Q: A methionine on a helix of bacterial FabI, the enoyl-[acyl-carrier-protein] reductase, meets both a strand and a helix of this 64-residue minibinder.

Target: MLNLENKTYVIMGIANKRSIAFGVAKVLDQLGAKLVFTYRKERSRKELEKLLEQLNQPEAHLYQIDVQSDEEVINGFEQIGKDVGNIDGVYHSIAFANMEDLRGRFSETSREGFLLAQDISSYSLTIVAHEAKKLMPEGGSIVATTYLGGEFAVQNYNVMGVAKASLEANVKYLALDLGPDNIRVNAISASPIRTLSAKGVGGFNTILKEIEERAPLKRNVDQVEVGKTAAYLLSDLSSGVTGENIHVDSGFHAIK

Starting binder: GITEILIQPSMDDDYIEQPLEFLKERGIDVEDDEDDEDADVDALIDRIIAAFLKLGIKVIILNN

Computed backbone of the complex, before any changes:
Amino acid sequence: MLNLENKTYVIMGIANKRSIAFGVAKVLDQLGAKLVFTYRKERSRKELEKLLEQLNQPEAHLYQIDVQSDEEVINGFEQIGKDVGNIDGVYHSIAFANMEDLRGRFSETSREGFLLAQDISSYSLTIVAHEAKKLMPEGGSIVATTYLGGEFAVQNYNVMGVAKASLEANVKYLALDLGPDNIRVNAISASPIRTLSAKGVGGFNTILKEIEERAPLKRNVDQVEVGKTAAYLLSDLSSGVTGENIHVDSGFHAIK
Amino acid sequence: GITEILIQPSMDDDYIEQPLEFLKERGIDVEDDEDDEDADVDALIDRIIAAFLKLGIKVIILNN
């Protein structure tokens, strides 16, 4: 039976109730873990404060970290260490590309847009792992969220697909580098989750419908199912698993 | 032309601001209740999706 009552995890990338990272937070919370949250902008902080009402965390541990700022990552993790001590892992669910780069012809992606997507969506894991390691002197586990668009070209995913491919490689190199420190690094490839905004919008969720029709399980996943796999990867249940990419997508990745 | 656009709600907080700016540049103002503590972000997202549909643009939401 999995129990995380003496474990502490940093959760990065909750923007609202639909975030995959919030599904992770809910599962870890139910298993008794202490949670620390990071955010970049005030809107996300306000959303986190509301979402904390659904959790059993006795104290709010919220830290503002813009992953494009090395100083904020360094100082943020240092402050986390001062406030909560050592941690047992990190869930990284941070990605970004300019909206204009998520449409049209990929070959027309600007240099600036390309570098931005790489910086936020992949390099951020590298520096987060470096700073989190300082809080994991006896080891731990790091998990990042990816998407099948990092393995196969997906229409309009464009520069984000390239960034996710980079992130997936980053996971393997971090696993190699940090393995001697007893730190495991893995990815979860999550399919899109169902949203409430589907009402009245025909064809709006074509990817979700394709998964329902073609995926082996014939249904969409939700963020709690991702959270269950994250709990496996963040806990000692997966002590022999590192450098892996586990798909939580109803099996969609396995079929044509 | 643009027929589909991707919005990733966990794209480091800007999942609302860039769509709003895109719409504003095209003459569509969507009310944003950011300062309202009881504001329903799902209702805001629905208003954004509806605004894109007025432009003939389908919105696809990816959660990561």
């Amino acid at each position: 039976m999995l129990n995380l009552e003496n474990k502490t995890y940093v959760i990065m990338g909750i923007a609202n109730k639909r975030s995959i990272a919030f599904g992770v937070a809910k599962v870890l919370d139910q298993l008794g873990a202490k949670l620390v949250f990071t955010y970049r902008k005030e809107r996300s902080r306000k959303e986190l404060e509301k979402l904390l009402e659904q959790l059993n965390q006795p104290e709010a541990h919220l830290y503002q970290i813009d992953v494009q700022s090395d100083e904020e990552v360094i100082n943020g993790f240092e402050q986390i260490g001062k406030d909560v001590g050592n941690i047992d892992g990190v869930y990284h669910s941070i990605a970004f590309a300019n909206m204009e780069d998520l449409r049209g012809r990929f070959s027309e992606t600007s240099r600036e847009g390309f570098l931005l997507a790489q910086d936020i969506s992949s390099y951020s894991l590298t520096i987060v792992a470096h700073e989190a390691k300082k809080l994991m002197p006896e080891g731990g586990s790091i998990v990042a969220t990816t998407y099948l668009g990092g393995e196969f070209a997906v229409q309009n995913y464009n520069v984000m697909g390239v960034a996710k491919a980079s992130l997936e490689a980053n996971v393997k190199y971090l696993a190699l580098d940090l393995g001697p420190d007893n730190i495991r690094v893995n990815a979860i490839s999550a399919s899109p989750i169902r949203t409430l905004s589907a009402k009245g919008v025909g064809g709006f969720n074509t990817i979700l419908k394709e998964i329902e029709e073609r995926a082996p399980l014939k249904r969409n996943v939700d963020q709690v199912e991702v959270g269950k796999t994250a709990a496996y990867l963040l806990s000692d249940l997966s002590s022999g698993v590192t450098g892996e990419n586990i798909h939580v997508d109803s099996g969609f990745h396995a079929i044509k | 032309g643009i027929t589909e656009i991707l919005i990733q709600p966990s794209m480091d907080d800007d999942y609302i601001e860039q769509p709003l700016e895109f719409l504003k540049e095209r003459g569509i103002d969507v009310e944003d209740d950011e300062d309202d503590e009881d504001a329903d972000v799902d209702a805001l997202i629905d208003r954004i999706i509806a605004a894109f549909l007025k432009l003939g643009i389908k919105v696809i939401i990816l959660n990561n």

How should I read the variants?

A: The structures and binding effects here are predicted, not measured. Each variant is compared with the parent, the best design so far. Mutations are in the binder, and their contact partners, such as that methionine, Met99, belong to the target.

Q: What about tyrosine 15 to asparagine, isoleucine 45 to glutamine and valine 59 to leucine?

A: The tyrosine touches Ala15 and hydrogen-bonds to Asn16; the others make little contact. The variant ranks level with the parent. Asparagine only grazes Asn16, suggesting that bond is dispensable.

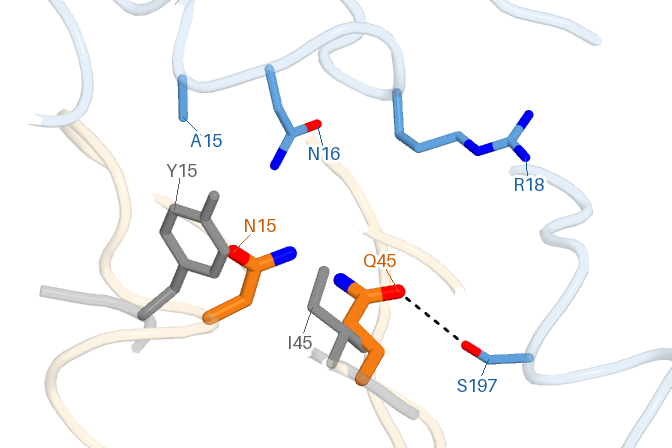
Tyrosine 15 to asparagine and isoleucine 45 to glutamine (old gray, new orange), with target Ala15, Asn16, Arg18 and Ser197 in blue. Here and below, any dashes link polar atoms that lie close in one sampled model; the text counts only contacts that most of the models share.

Q: Aspartate 32 to tryptophan, with isoleucine 60 to leucine?

A: Aspartate salt-bridges Arg43, and isoleucine brushes Phe204. Predicted affinity hardly moves. Tryptophan rests against Arg43 and leucine against Asn205, perhaps offsetting the lost bridge.

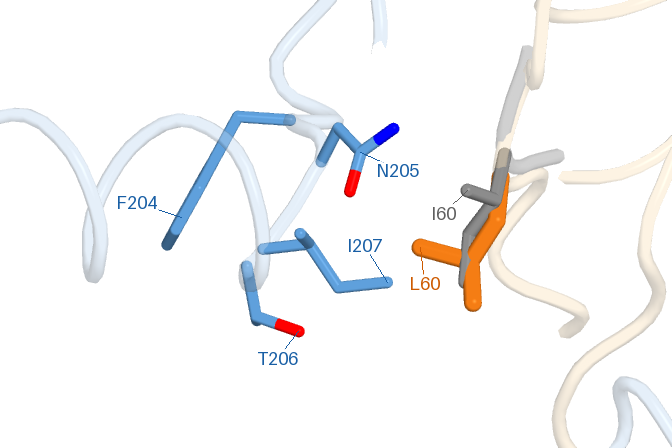
Isoleucine 60 to leucine, beside target Phe204 and Asn205.

Q: And aspartate 32 to tryptophan with glutamate 34 to aspartate?

A: Both original acids pair with Arg43. The result is a tie. Tryptophan makes scant contact, but the new aspartate keeps a salt bridge, which may suffice.

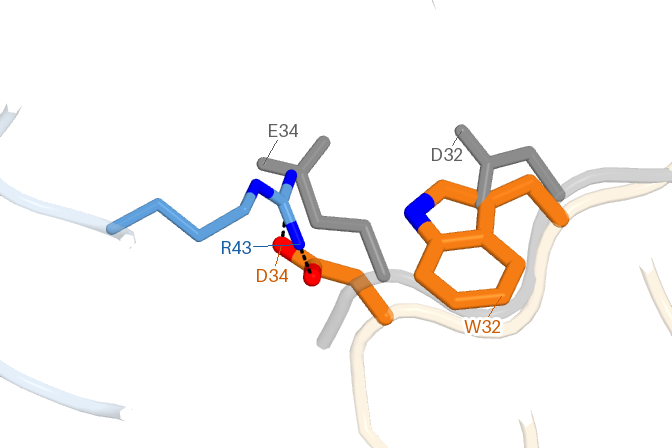
Glutamate 34 to aspartate and aspartate 32 to tryptophan, overlaid near target Arg43.

Q: Isoleucine 5 to threonine, aspartate 14 to glutamate and leucine 53 to aspartate?

A: Isoleucine touches Met99, aspartate bridges Arg40 and Lys41, and leucine has no steady partner. The ranking holds. Glutamate retains Lys41, so the Arg40 bridge seems expendable.

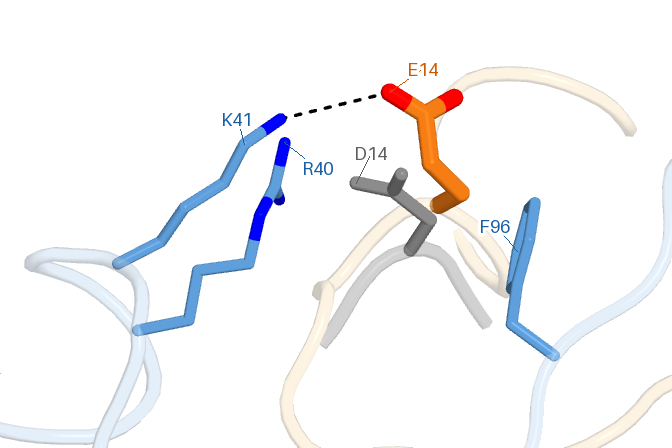
Aspartate 14 to glutamate, with target Arg40, Lys41 and Phe96.

Q: Glutamine 18 to isoleucine, plus glutamate 34 to aspartate?

A: Glutamine hydrogen-bonds to Asn98 and the Met99 backbone; glutamate pairs with Arg43. This variant ranks worse, and its placement is uncertain. The aspartate was tolerated earlier, so suspicion falls on isoleucine, whose side chain cannot hydrogen-bond.

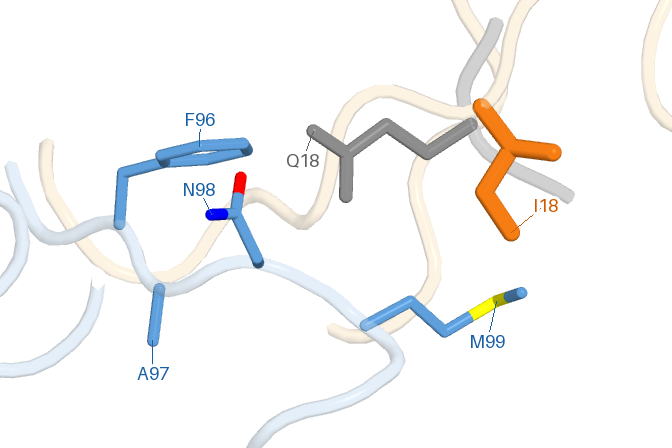
Glutamine 18 to isoleucine, overlaid on the parent's pose near target Asn98 and Met99.

Q: Glutamate 4 to leucine, lysine 58 to glutamate and asparagine 64 to glutamine?

A: Glutamate hydrogen-bonds to Asn156, lysine lacks a steady partner, and asparagine hardly reaches Ser93 and Lys164. The variant comes out ahead in the prediction and becomes the parent. Leucine meets Met99, the new glutamate skims Phe204 through Thr206, and glutamine hydrogen-bonds to Lys164 and, through its backbone, Ser93. Its longer reach may help, though no mutation is isolated.

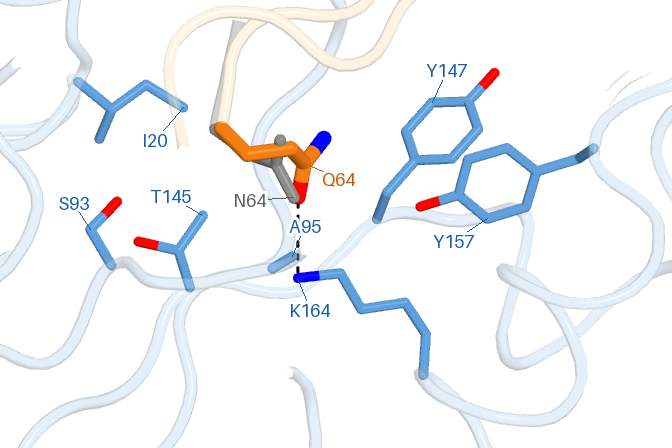
Asparagine 64 to glutamine, among target Ser93, Thr145 and Lys164.

Q: Leucine 6 to valine, aspartate 46 to proline and isoleucine 49 to valine?

A: The originals touch Met99, Ser197 and Gly202, respectively. This scores below the parent, with no reliable binding arrangement. Proline may disrupt the binder's second helix.

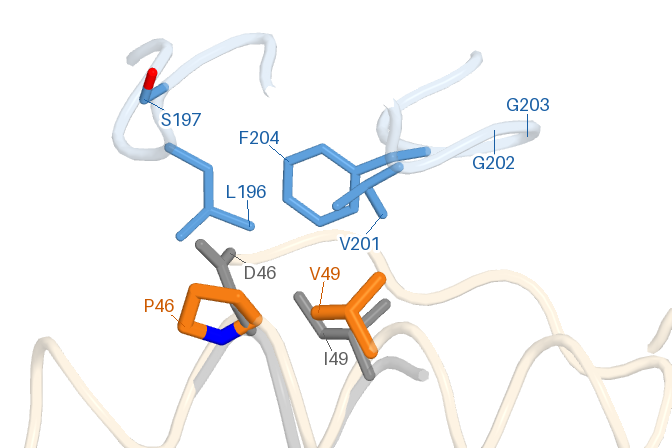
Isoleucine 49 to valine and aspartate 46 to proline, near target Ser197 and Gly202.

Q: Leucine 4 back to glutamate, with isoleucine 5 to threonine?

A: Leucine touches Met99; isoleucine contacts Leu102, Asn156 and Tyr157. The pair is expected to enhance affinity and is carried forward. The binder shifts, glutamate salt-bridges Arg103, and threonine's backbone bonds to Asn156. Charge pairing may favor the new position.

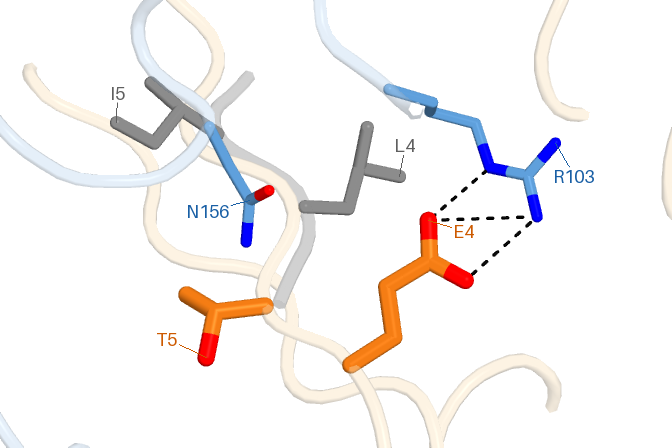
Isoleucine 5 to threonine and leucine 4 to glutamate, overlaid near target Arg103 and Asn156.

Q: Glutamine 18 to leucine, valine 41 to lysine and aspartate 46 to glutamine?

A: Glutamine bonds to Asn98 and Met99, valine touches Arg43 and Glu47, and aspartate engages Arg18 and Ser197. The variant ranks far worse. It cannot be placed confidently, but lost polar bonds and a positive charge near Arg43 are plausible causes.

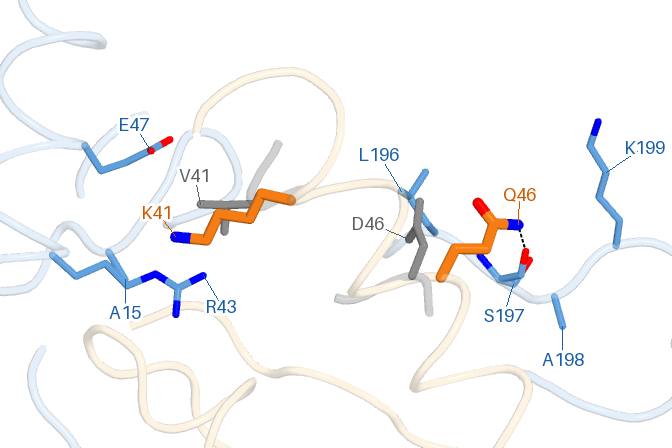
Aspartate 46 to glutamine and valine 41 to lysine, with target Arg43, Glu47 and Ser197.

Q: Aspartate 12 to tyrosine, alanine 39 to tryptophan and leucine 62 to isoleucine?

A: Aspartate touches Ala15, alanine grazes Lys50, and leucine nestles among Tyr147, Tyr157 and Pro192. This is far inferior by the score. No dependable structure emerges to explain why.

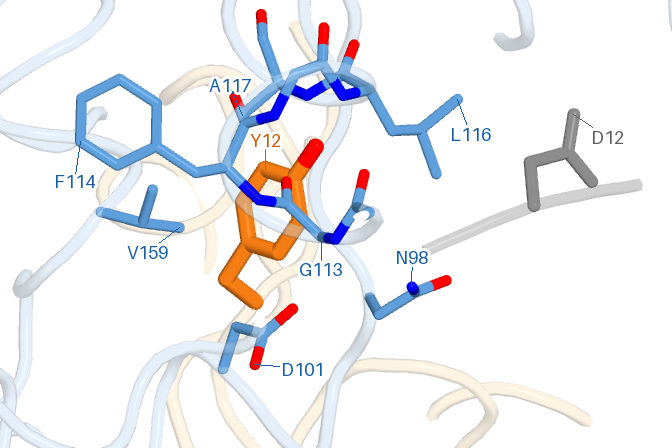
Aspartate 12 to tyrosine, overlaid on the parent's pose, with target Asn98, Asp101 and Phe114.

Q: Threonine 5 to valine, aspartate 13 to glutamate and proline 19 to serine?

A: Threonine's backbone bonds to Asn156, aspartate engages Lys41 and Arg43, and proline touches Met99. The variant scores above the parent and replaces it. Valine keeps the backbone bond, while serine largely leaves Met99. Glutamate hydrogen-bonds to the backbones of Lys41, Arg43 and Ser44. The longer acid may cap that target helix better, although all three mutations could contribute.

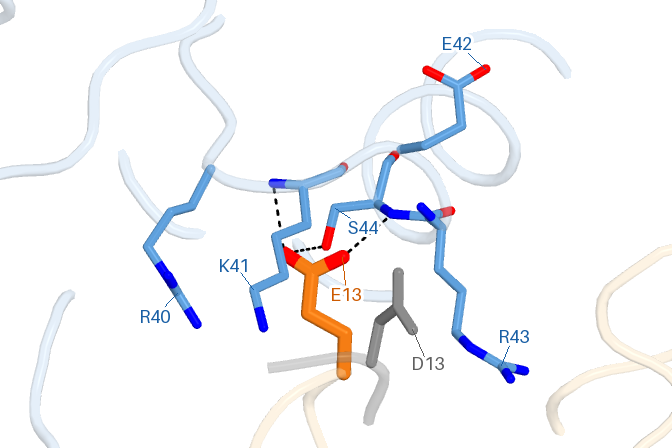
Aspartate 13 to glutamate, beside target Lys41, Arg43 and Ser44.

Q: Serine 19 to glutamate, aspartate 46 to glutamine and glutamate 58 to tyrosine?

A: Serine skims Met99, aspartate engages Arg18 and Ser197, and glutamate hydrogen-bonds to Asn205 and Thr206. This comes out far behind in the prediction. Glutamine lies against Leu196 and tyrosine against Val201 and Phe204, apparently a poor exchange for those polar bonds.

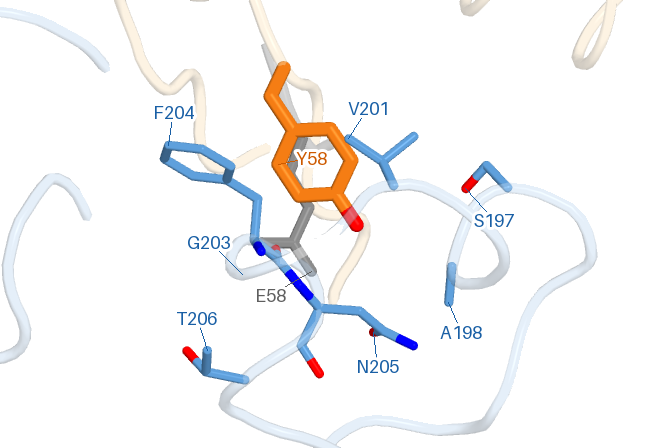
Glutamate 58 to tyrosine, with target Val201, Phe204, Asn205 and Thr206.

Q: Leucine 6 to methionine and glutamate 13 to asparagine?

A: Leucine touches Met99 and Leu102; glutamate grips the backbone around Arg43. The pair is expected to reduce affinity. Methionine preserves the packing, whereas asparagine bonds to Ser44 but loses the backbone bonds, the likelier cost.

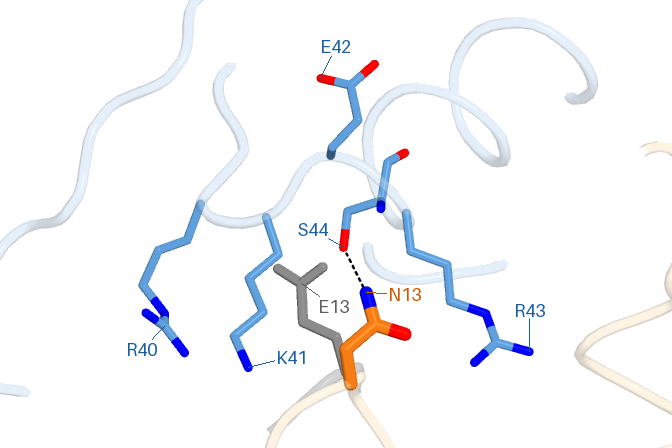
Glutamate 13 to asparagine, beside target Lys41, Arg43 and Ser44.

Q: Glutamine 18 to leucine, leucine 62 to methionine and asparagine 63 to lysine?

A: Glutamine bonds to Asn98 and Met99, leucine contacts Tyr147, Tyr157 and Pro192, and asparagine meets Arg18 and Ile20. The variant scores far below the parent. The new leucine touches Phe96 without those bonds, methionine loses Tyr157, and lysine approaches positive Arg18. Each could hurt.

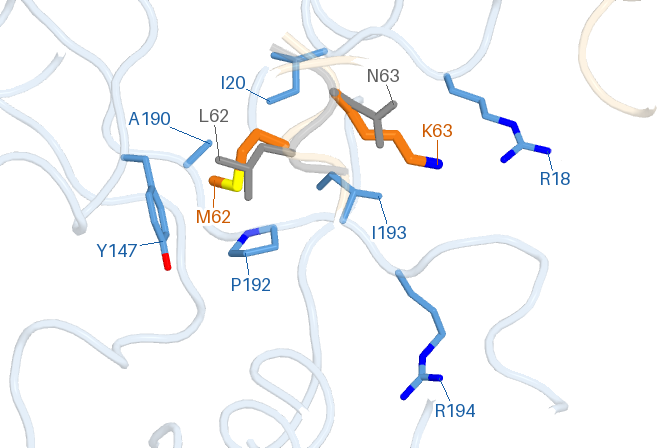
Asparagine 63 to lysine and leucine 62 to methionine, near target Arg18, Tyr147 and Pro192.

Q: Glutamine 18 to tryptophan with asparagine 63 to methionine?

A: The originals have the partners just described, and the variant ranks worse. Methionine keeps Arg18 and Ile20, while tryptophan merely leans on Met99, again implicating glutamine's hydrogen bonds.

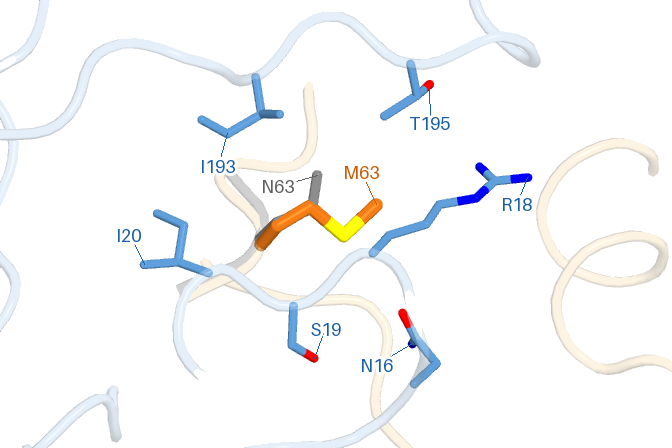
Asparagine 63 to methionine, with target Arg18 and Ile20.

Q: Leucine 6 to glycine, glutamine 18 to asparagine and asparagine 63 to serine?

A: Besides those same two residues, this replaces the leucine against Met99 and Leu102. Predicted affinity falls sharply. Glycine offers almost no packing, serine touches Ile20 and Ile193, and asparagine meets Phe96, seemingly too short for glutamine's bonds.

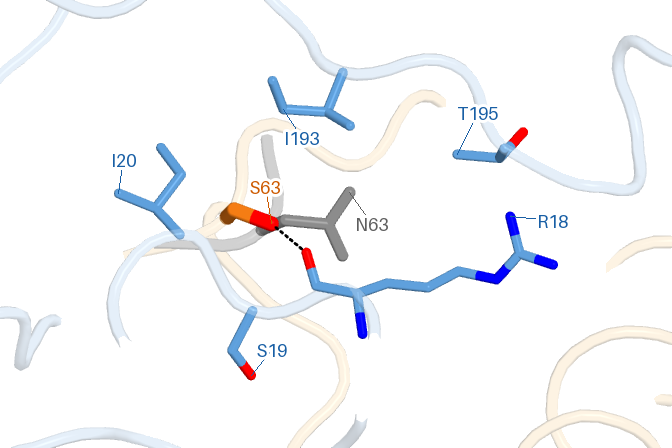
Asparagine 63 to serine, near target Arg18, Ile20 and Ile193.

Q: Glutamate 21 to lysine, phenylalanine 52 to methionine and glutamine 64 to asparagine?

A: Glutamate has no steady partner, phenylalanine touches Met99, and glutamine bonds to Ser93, Thr146 and Lys164. The score is essentially unchanged, so the parent stays. Methionine keeps Met99, and asparagine loses Thr146 and Lys164, suggesting those bonds matter little here.

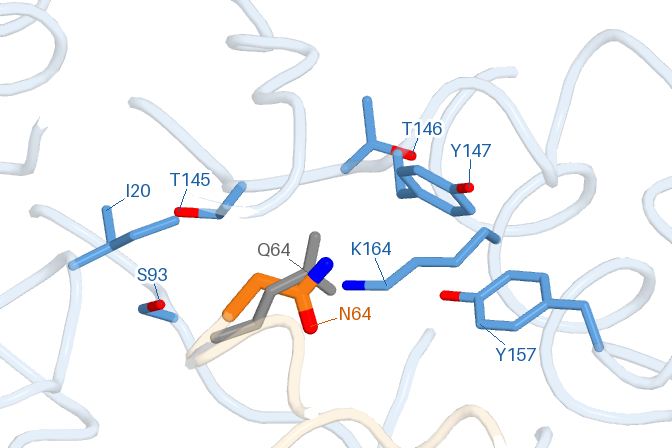
Glutamine 64 to asparagine, among target Ser93, Thr146 and Lys164.

Q: Phenylalanine 22 to glutamine, glutamate 58 to leucine and asparagine 63 to tryptophan?

A: Phenylalanine touches Met99 and Arg103, glutamate bonds to Asn205 and Thr206, and asparagine meets Arg18 and Ile20. This ranks alongside the parent. Glutamine retains Met99, leucine covers Val201 and Phe204, and tryptophan adds Ile193 and Thr195. That packing may repay the lost bonds.

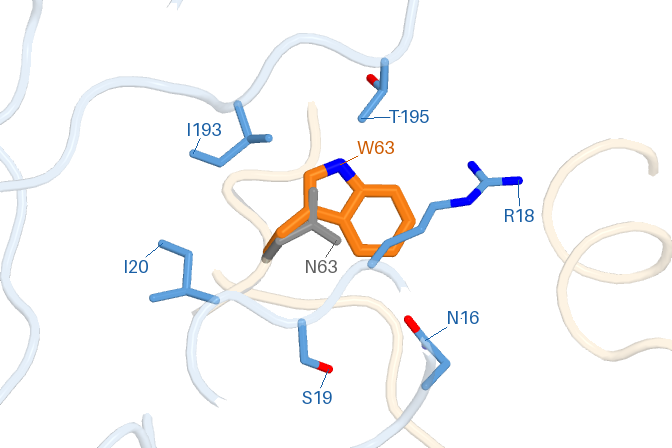
Asparagine 63 to tryptophan, with target Arg18, Ile193 and Thr195.

Q: Which design is best overall?

A: The parent carrying Val5, Glu13, Ser19, Glu58 and Gln64, which ranks far better than the start and has a confidently predicted interface.

Its sequence: GITEVLIQPSMDEDYIEQSLEFLKERGIDVEDDEDDEDADVDALIDRIIAAFLKLGIEVIILNQ

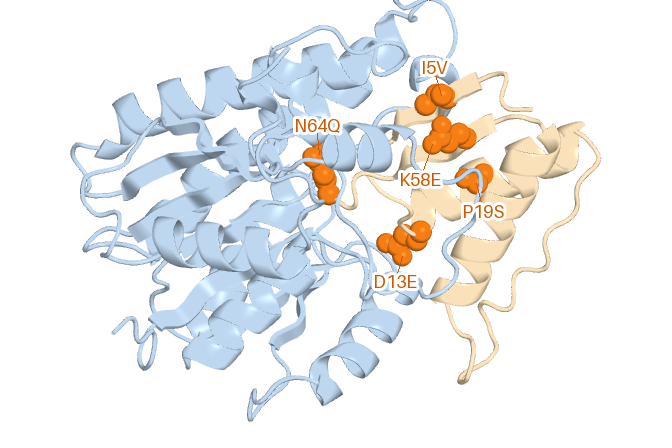
The whole complex, target pale blue and binder pale orange, with side chains that differ from the start as orange spheres.

Q: What does this target want from a binder?

A: The predictions favor acids facing its basic surface: binder Glu4 at target Arg103, binder Glu13 at the backbone around Arg43, and binder Asp46 at Arg18. They also favor binder Gln18 hydrogen-bonding to Asn98 and Met99, binder Leu6 against Met99 and Leu102, and binder Leu62 among Tyr147, Tyr157 and Pro192.

Every variant altering binder position 6, 18, 46 or 62 ranks worse, though always with accompanying mutations, while positions 32, 58, 63 and 64 appear more tolerant. The predictions argue against giving up glutamine at 18, removing the acid at 46, or placing lysine near target Arg18 or Arg43.